Designing a minibinder against a methyltransferase DNA binding domain protein

The target was a Planctomycetota protein containing a methylated-DNA-[protein]-cysteine S-methyltransferase DNA binding domain. Its binding site combined a charged helix bearing a tryptophan, a neighboring loop and an acidic helix near the C terminus.

Target sequence: MASTRAAEVAEVLWELKRAGKVATYTAIARRAGFSAGANGRAMKACLKTIRRDWPHLQWWRAISDDKTVKAGGEQEGHLKEIGIEPSGDPQDGRASLIVEDEAVMNWEAAEETEAAELG

Starting minibinder, 69 residues: QRRLSAREIRRELLRPALEHMREMRRSGLSRERYEAADRAFDEFMQADTFEGMSLEEALRLFEAFFAAA

All structures and binding changes described here were predicted by computer, not measured at the bench.

Initially, binder helix 1 laid L14 and L18 against target E11, W14 and W54, while its arginines paired with target E8, E11, D53 and E114. Helix 2 placed F41 and M45 on target W14, with D38 and D42 pairing with target K17. Each variant was built from, and compared with, the best design so far, called the reference.

1. The swaps R10→N, L18→F and M21→Q, all in helix 1, were predicted to weaken binding greatly. In the reference, binder L18 nestled among target A10, E11, W54 and L57, while R10 touched target W14 and M21 touched target H56. Phenylalanine may have crowded the leucine's site, but the variant could not be placed reliably, and no single swap could be blamed.

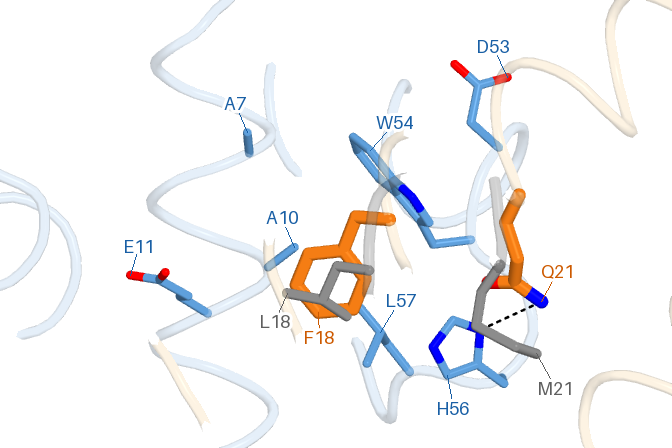
L18→F and M21→Q near target A10, E11, W54, H56 and L57, with old side chains gray, new ones orange and target residues blue. Here and below, any dashes link polar atoms that lie close in one sampled model; the text counts only contacts that most of the models share.

2. R15→H and M21→T in helix 1, with D42→E in helix 2, were strongly disfavored by the calculation. Binder R15 had formed salt bridges with target E8 and E11, M21 had touched target H56, and D42 had paired with target K17. Histidine, shorter and mostly neutral, would probably replace those arginine bridges poorly, though no dependable structure emerged to show it.

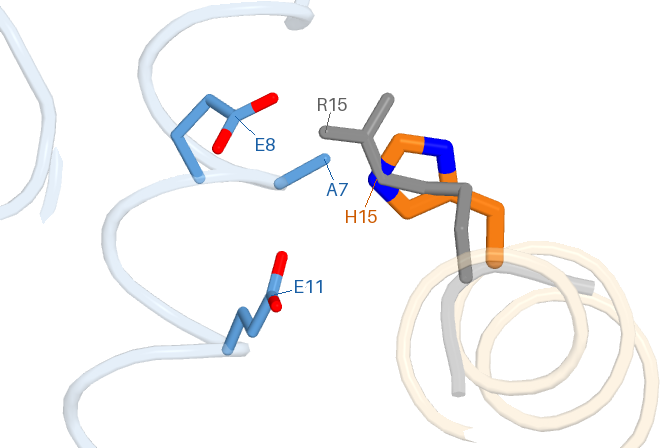
R15→H beside target A7, E8 and E11.

3. A17→G in helix 1, Q46→A in helix 2 and F50→Y in a loop were expected to enhance affinity, and this variant became the reference. Binder position 46 only grazed target R18 before and after, and the other two made no lasting contact. The contacts did not explain the gain.

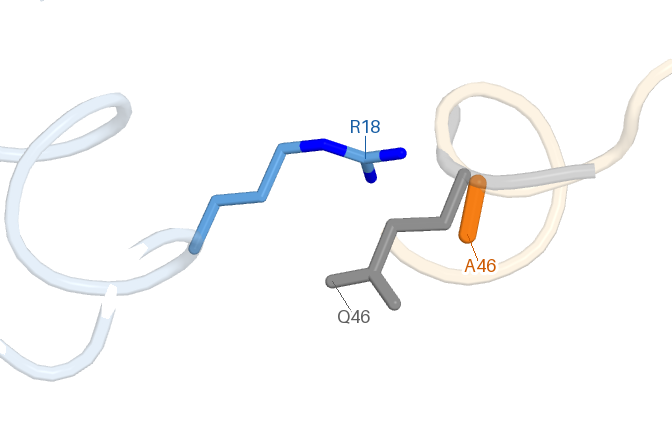
Q46→A near target R18.

4. R7→K in helix 1 left predicted affinity about the same and was not kept. Arginine had rested against target E114, and lysine formed a salt bridge with it. Either long, positive side chain apparently suited this acidic neighbor.

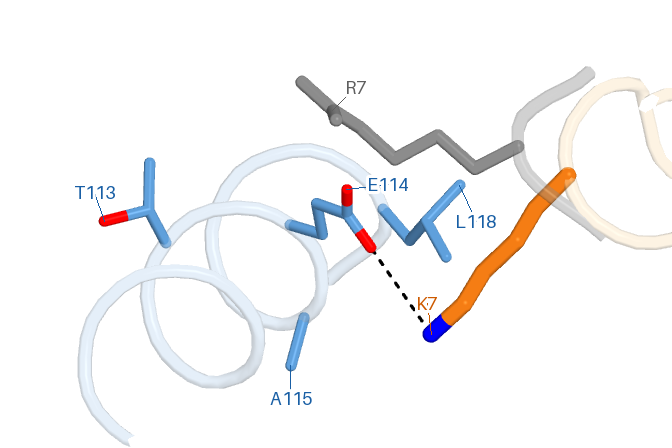
R7→K beside target E114, A115 and L118.

5. With D42→L in helix 2, predicted affinity was lower. Aspartate had hydrogen-bonded to target W14 and paired with target K17, whereas leucine lay against target H56 and L57. Elsewhere, new contacts formed with target R18, but binder R26 lost its bridge to target D53. A bulky, purely hydrophobic group here may have shifted the binder unfavorably.

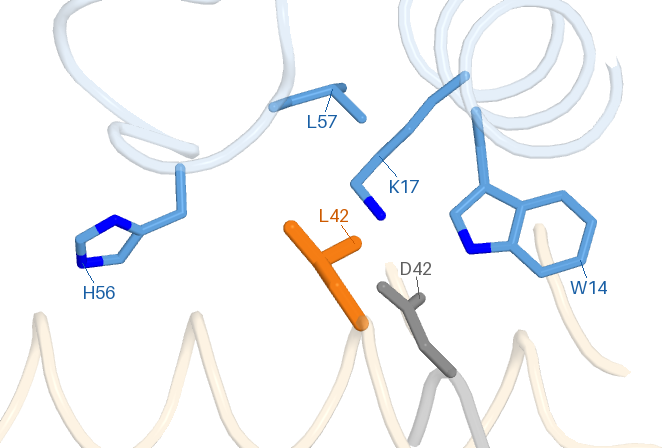
D42→L among target W14, K17, H56 and L57.

6. R25→N in helix 1 and Y34→L in helix 2 were predicted to strengthen binding, and both were carried forward. Arginine had hydrogen-bonded to the backbone of target R52, while asparagine reached the backbone of target D53 as well. Leucine retained tyrosine's packing against target P55 and H56. Smaller side chains may have fitted this loop more closely, since binder M21 and R31 also gained contacts there, but neither swap was tested alone.

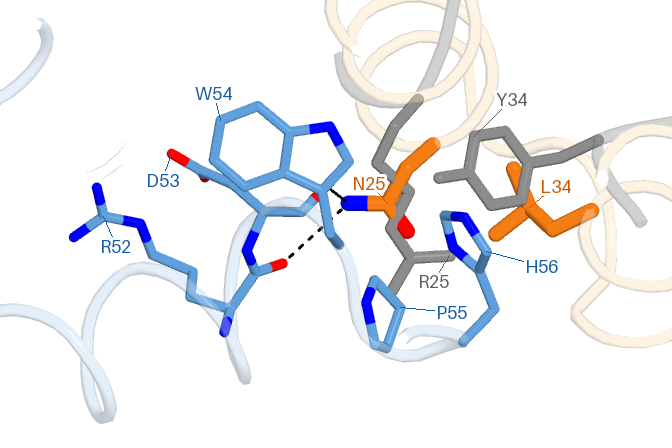
R25→N and Y34→L along target R52 through H56.

7. D42→H in helix 2 was expected to leave affinity essentially unchanged, so aspartate stayed. Histidine preserved the hydrogen bond to target W14 and leaned on target W14 and R18, but gave up the bridge to target K17. That bridge therefore seemed replaceable.

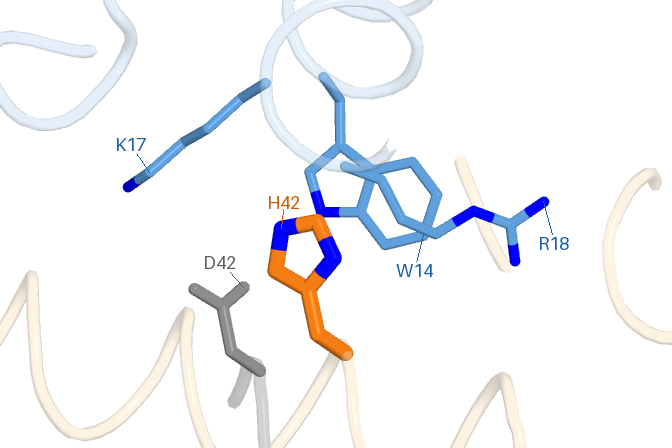
D42→H beside target W14, K17 and R18.

8. The loop swap D48→G was favored by the calculation and entered the reference. Neither residue held a contact with the target. Glycine permits backbone angles that other residues tolerate poorly and may have eased the binder's turn, but the interface offered no explanation.

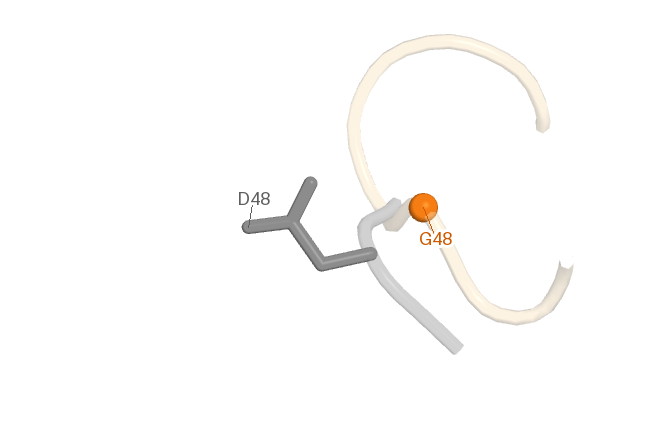
D48→G, with the old binder overlaid on the new pose and no target residue close enough to draw.

9. R7→A in helix 1, with D38→Q and D42→E in helix 2, made little difference to predicted binding and was not adopted. Alanine scarcely reached target E114, on which arginine had rested. Binder Q38 lost aspartate's bridge to target K17 but touched target W14 and hydrogen-bonded to target H56. Binder E42 kept its position's bridge to target K17, so losses and gains may have balanced.

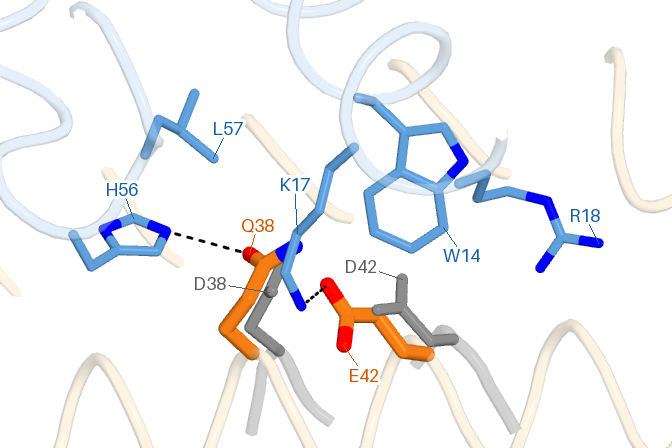
D38→Q and D42→E near target W14, K17, R18 and H56.

10. R7→F in helix 1 was expected to reduce affinity. Phenylalanine still lay against target E114 and also reached target E111, and binder R10 gained a contact with target E114. Despite the added packing, a nonpolar ring was probably a poor partner for these glutamates, whose charges need water or polar neighbors.

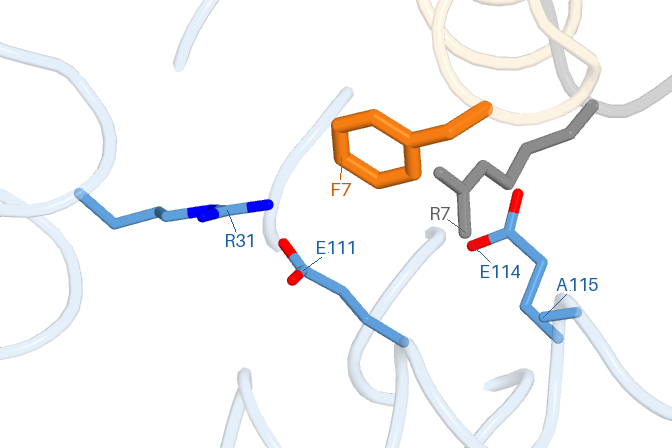
R7→F beside target R31, E111, E114 and A115.

11. With A37→V and D42→G in helix 2 and F62→Q in helix 3, predicted affinity was higher, and all three were kept. Binder G42 traded aspartate's bonds to target W14 and K17 for a backbone hydrogen bond with target R18. Target W14 meanwhile gained a hydrogen bond from binder D38 and packing from binder L18. Binder positions 37 and 62 stayed off the interface but could have acted through the fold, so glycine alone could not be credited.

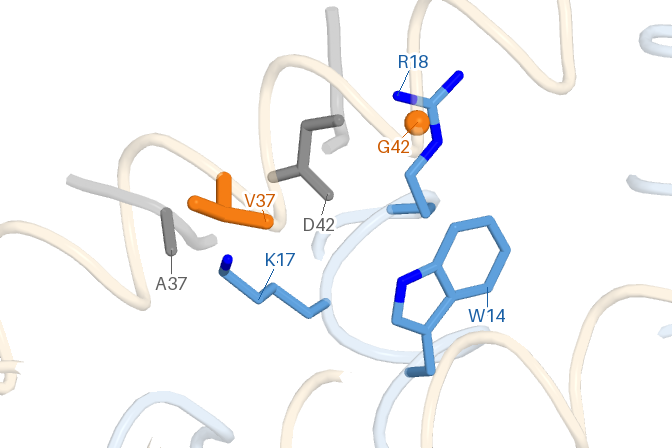
D42→G and A37→V with target W14, K17 and R18.

12. N25→M in helix 1, with R31→H and D38→N in helix 2, was predicted to weaken binding sharply, and no trustworthy complex resulted. Binder N25 had bonded to the backbone of target R52 and D53, D38 had engaged target W14, K17 and H56, and R31 had only brushed the target loop. Losing both the amide at 25 and the charge at 38 plausibly undid polar anchors on both helices.

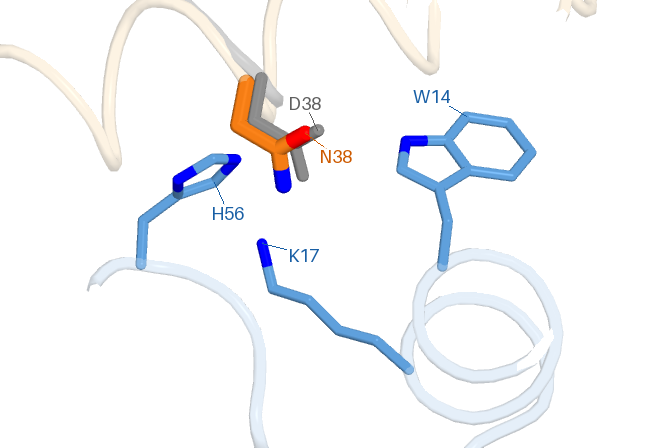
D38→N near target W14, K17 and H56, with the variant overlaid on the earlier design's pose.

13. L34→F, F41→L and G42→Q, all in helix 2, gave a much lower predicted affinity. Binder F34 still met target P55 and H56, but L41 lost phenylalanine's contact with target W14. Binder L18 also left that tryptophan, although Q42 now touched it. Disturbed packing around the indole ring was a likely cause, though the swaps were not separated.

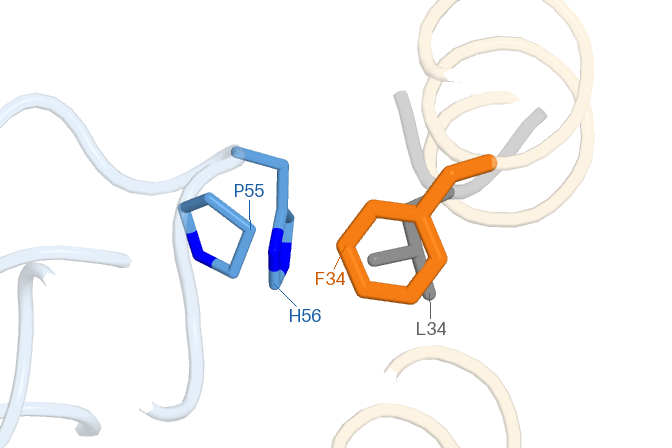
L34→F beside target P55 and H56.

14. R10→Y in helix 1, with D38→S and F41→H in helix 2, was heavily disfavored by the calculation, leaving the binder's placement uncertain. In the reference, binder R10 paired with target E114, D38 paired with target K17, and both D38 and F41 engaged target W14. Removing two complementary charges while making the ring at 41 more polar probably cost too much at once.

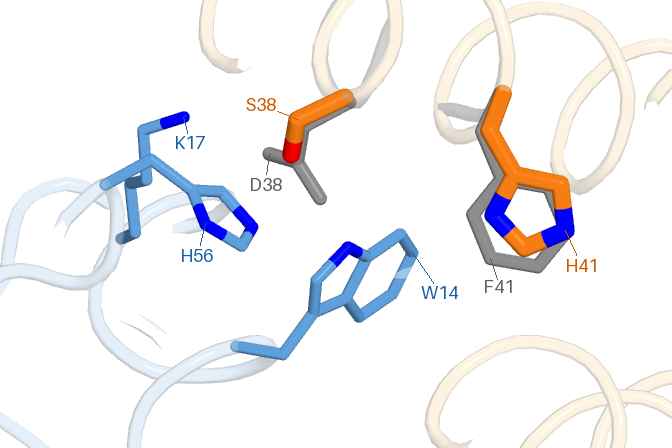
D38→S and F41→H near target W14, K17 and H56, with the variant superimposed on the earlier design's pose.

15. M45→L in helix 2 was predicted to strengthen binding and joined the reference. Both side chains rested on target W14, and the gain came despite a lost bridge between binder R7 and target E111. Leucine is less flexible than methionine and may have offered the ring a better-defined hydrophobic surface.

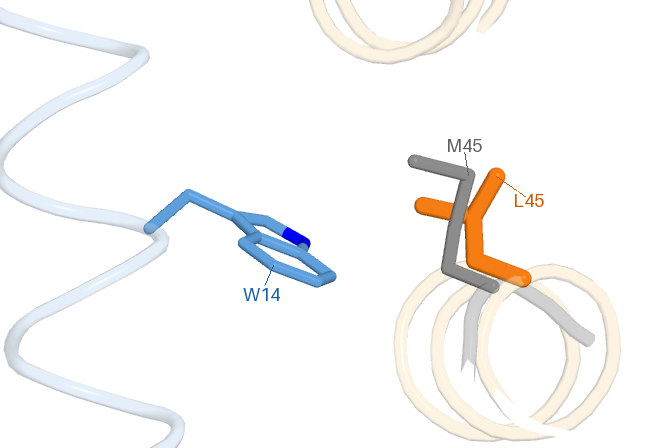
M45→L beside target W14.

16. The binder swap R31→I in helix 2 was predicted to weaken binding. Arginine had touched target H56, and isoleucine touched target P55 too, while binder L18 lost contact with target W14. That distant loss may have mattered, as the local contacts did not account for the decline.

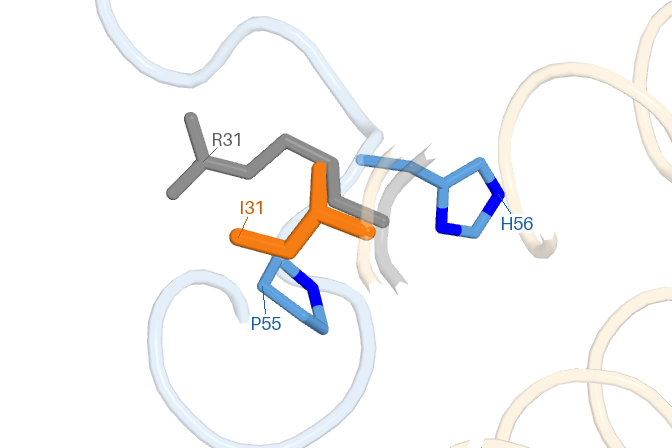
Binder R31→I beside target P55 and H56.

17. R22→Y in helix 1 and R31→F in helix 2 left predicted affinity roughly level, and neither was retained. Tyrosine kept the packing against target D53 and W54 and lost the bridge to D53, but reached target M1 and A2, hydrogen-bonding to the backbone of M1. Binder F31 added target P55 to the existing H56 contact. These additions may have offset the lost charge pair.

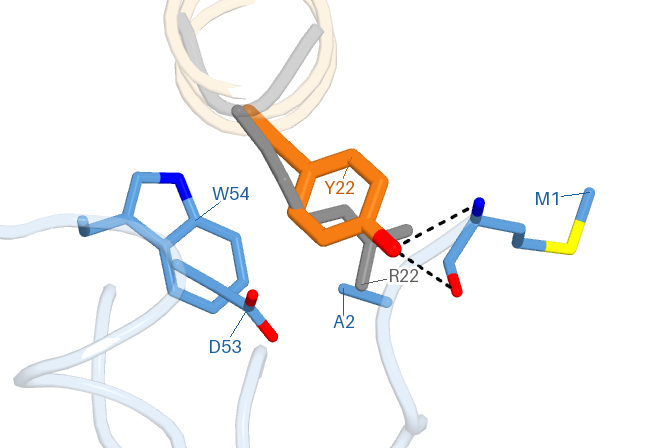
R22→Y among target M1, A2, D53 and W54.

18. P16→A in helix 1 was neither favored nor disfavored by the calculation, so proline remained. Neither residue consistently touched the target, although binder R15 lost its contact with target A7. Alanine usually suits a helix better than proline, but brought no evident benefit here.

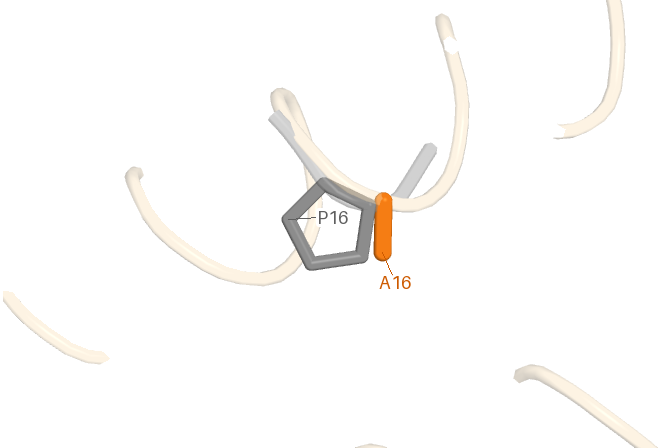
P16→A, with no target residue near enough to draw.

19. P16→A and M24→A in helix 1, with R31→I in helix 2, were expected to leave affinity about the same, and the reference stood. Binder positions 16 and 24 lay off the interface, while I31 again met target P55 and H56. Binder R22 lost its bridge to target D53, but binder E51 reached target L118 and binder R11 no longer sat near the like-charged target R31. The cost of isoleucine thus appeared to depend on context.

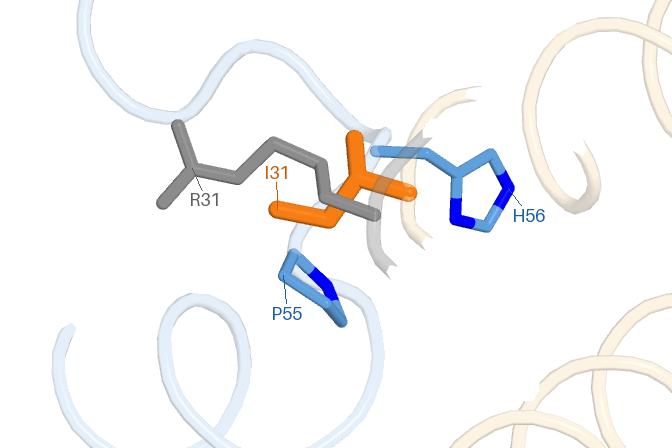
Binder R31→I near target P55 and H56.

The best design overall was variant 15, with a predicted affinity far higher than that of the starting design. It carried A17→G, R25→N, Y34→L, A37→V, D42→G, M45→L, Q46→A, D48→G, F50→Y and F62→Q.

Final sequence: QRRLSAREIRRELLRPGLEHMREMNRSGLSRERLEAVDRAFGEFLAAGTYEGMSLEEALRLQEAFFAAA

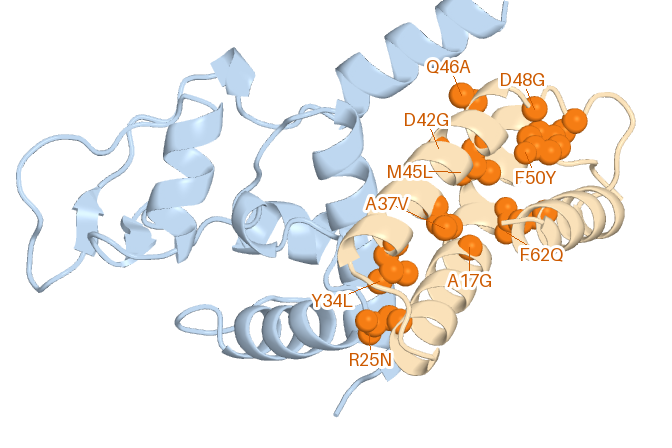
The final complex, with the target pale blue, the binder pale orange and side chains that differ from the start as orange spheres.

The predictions favored a hydrophobic center around target W14, made of binder L14, L18, F41 and L45, with leucine preferred over methionine at 45. Complementary charges surrounded it: binder R15 faced target E8 and E11, D38 faced target K17, R22 faced target D53, and R7 and R10 faced target E114. Along target R52 to H56, the favored pairing was a short hydrogen-bonding residue at binder 25 and leucine at 34. Binder position 42 accepted glycine or several polar residues, and glycine was preferred at loop position 48, away from the target.

The calculations disfavored phenylalanine at binder 7, leucine at 42 and, on its own, isoleucine at 31. The largest predicted losses came from combined swaps that disturbed binder R15, L18, F41, or N25 together with D38. Their individual contributions remained unresolved, but the predictions favored keeping them all.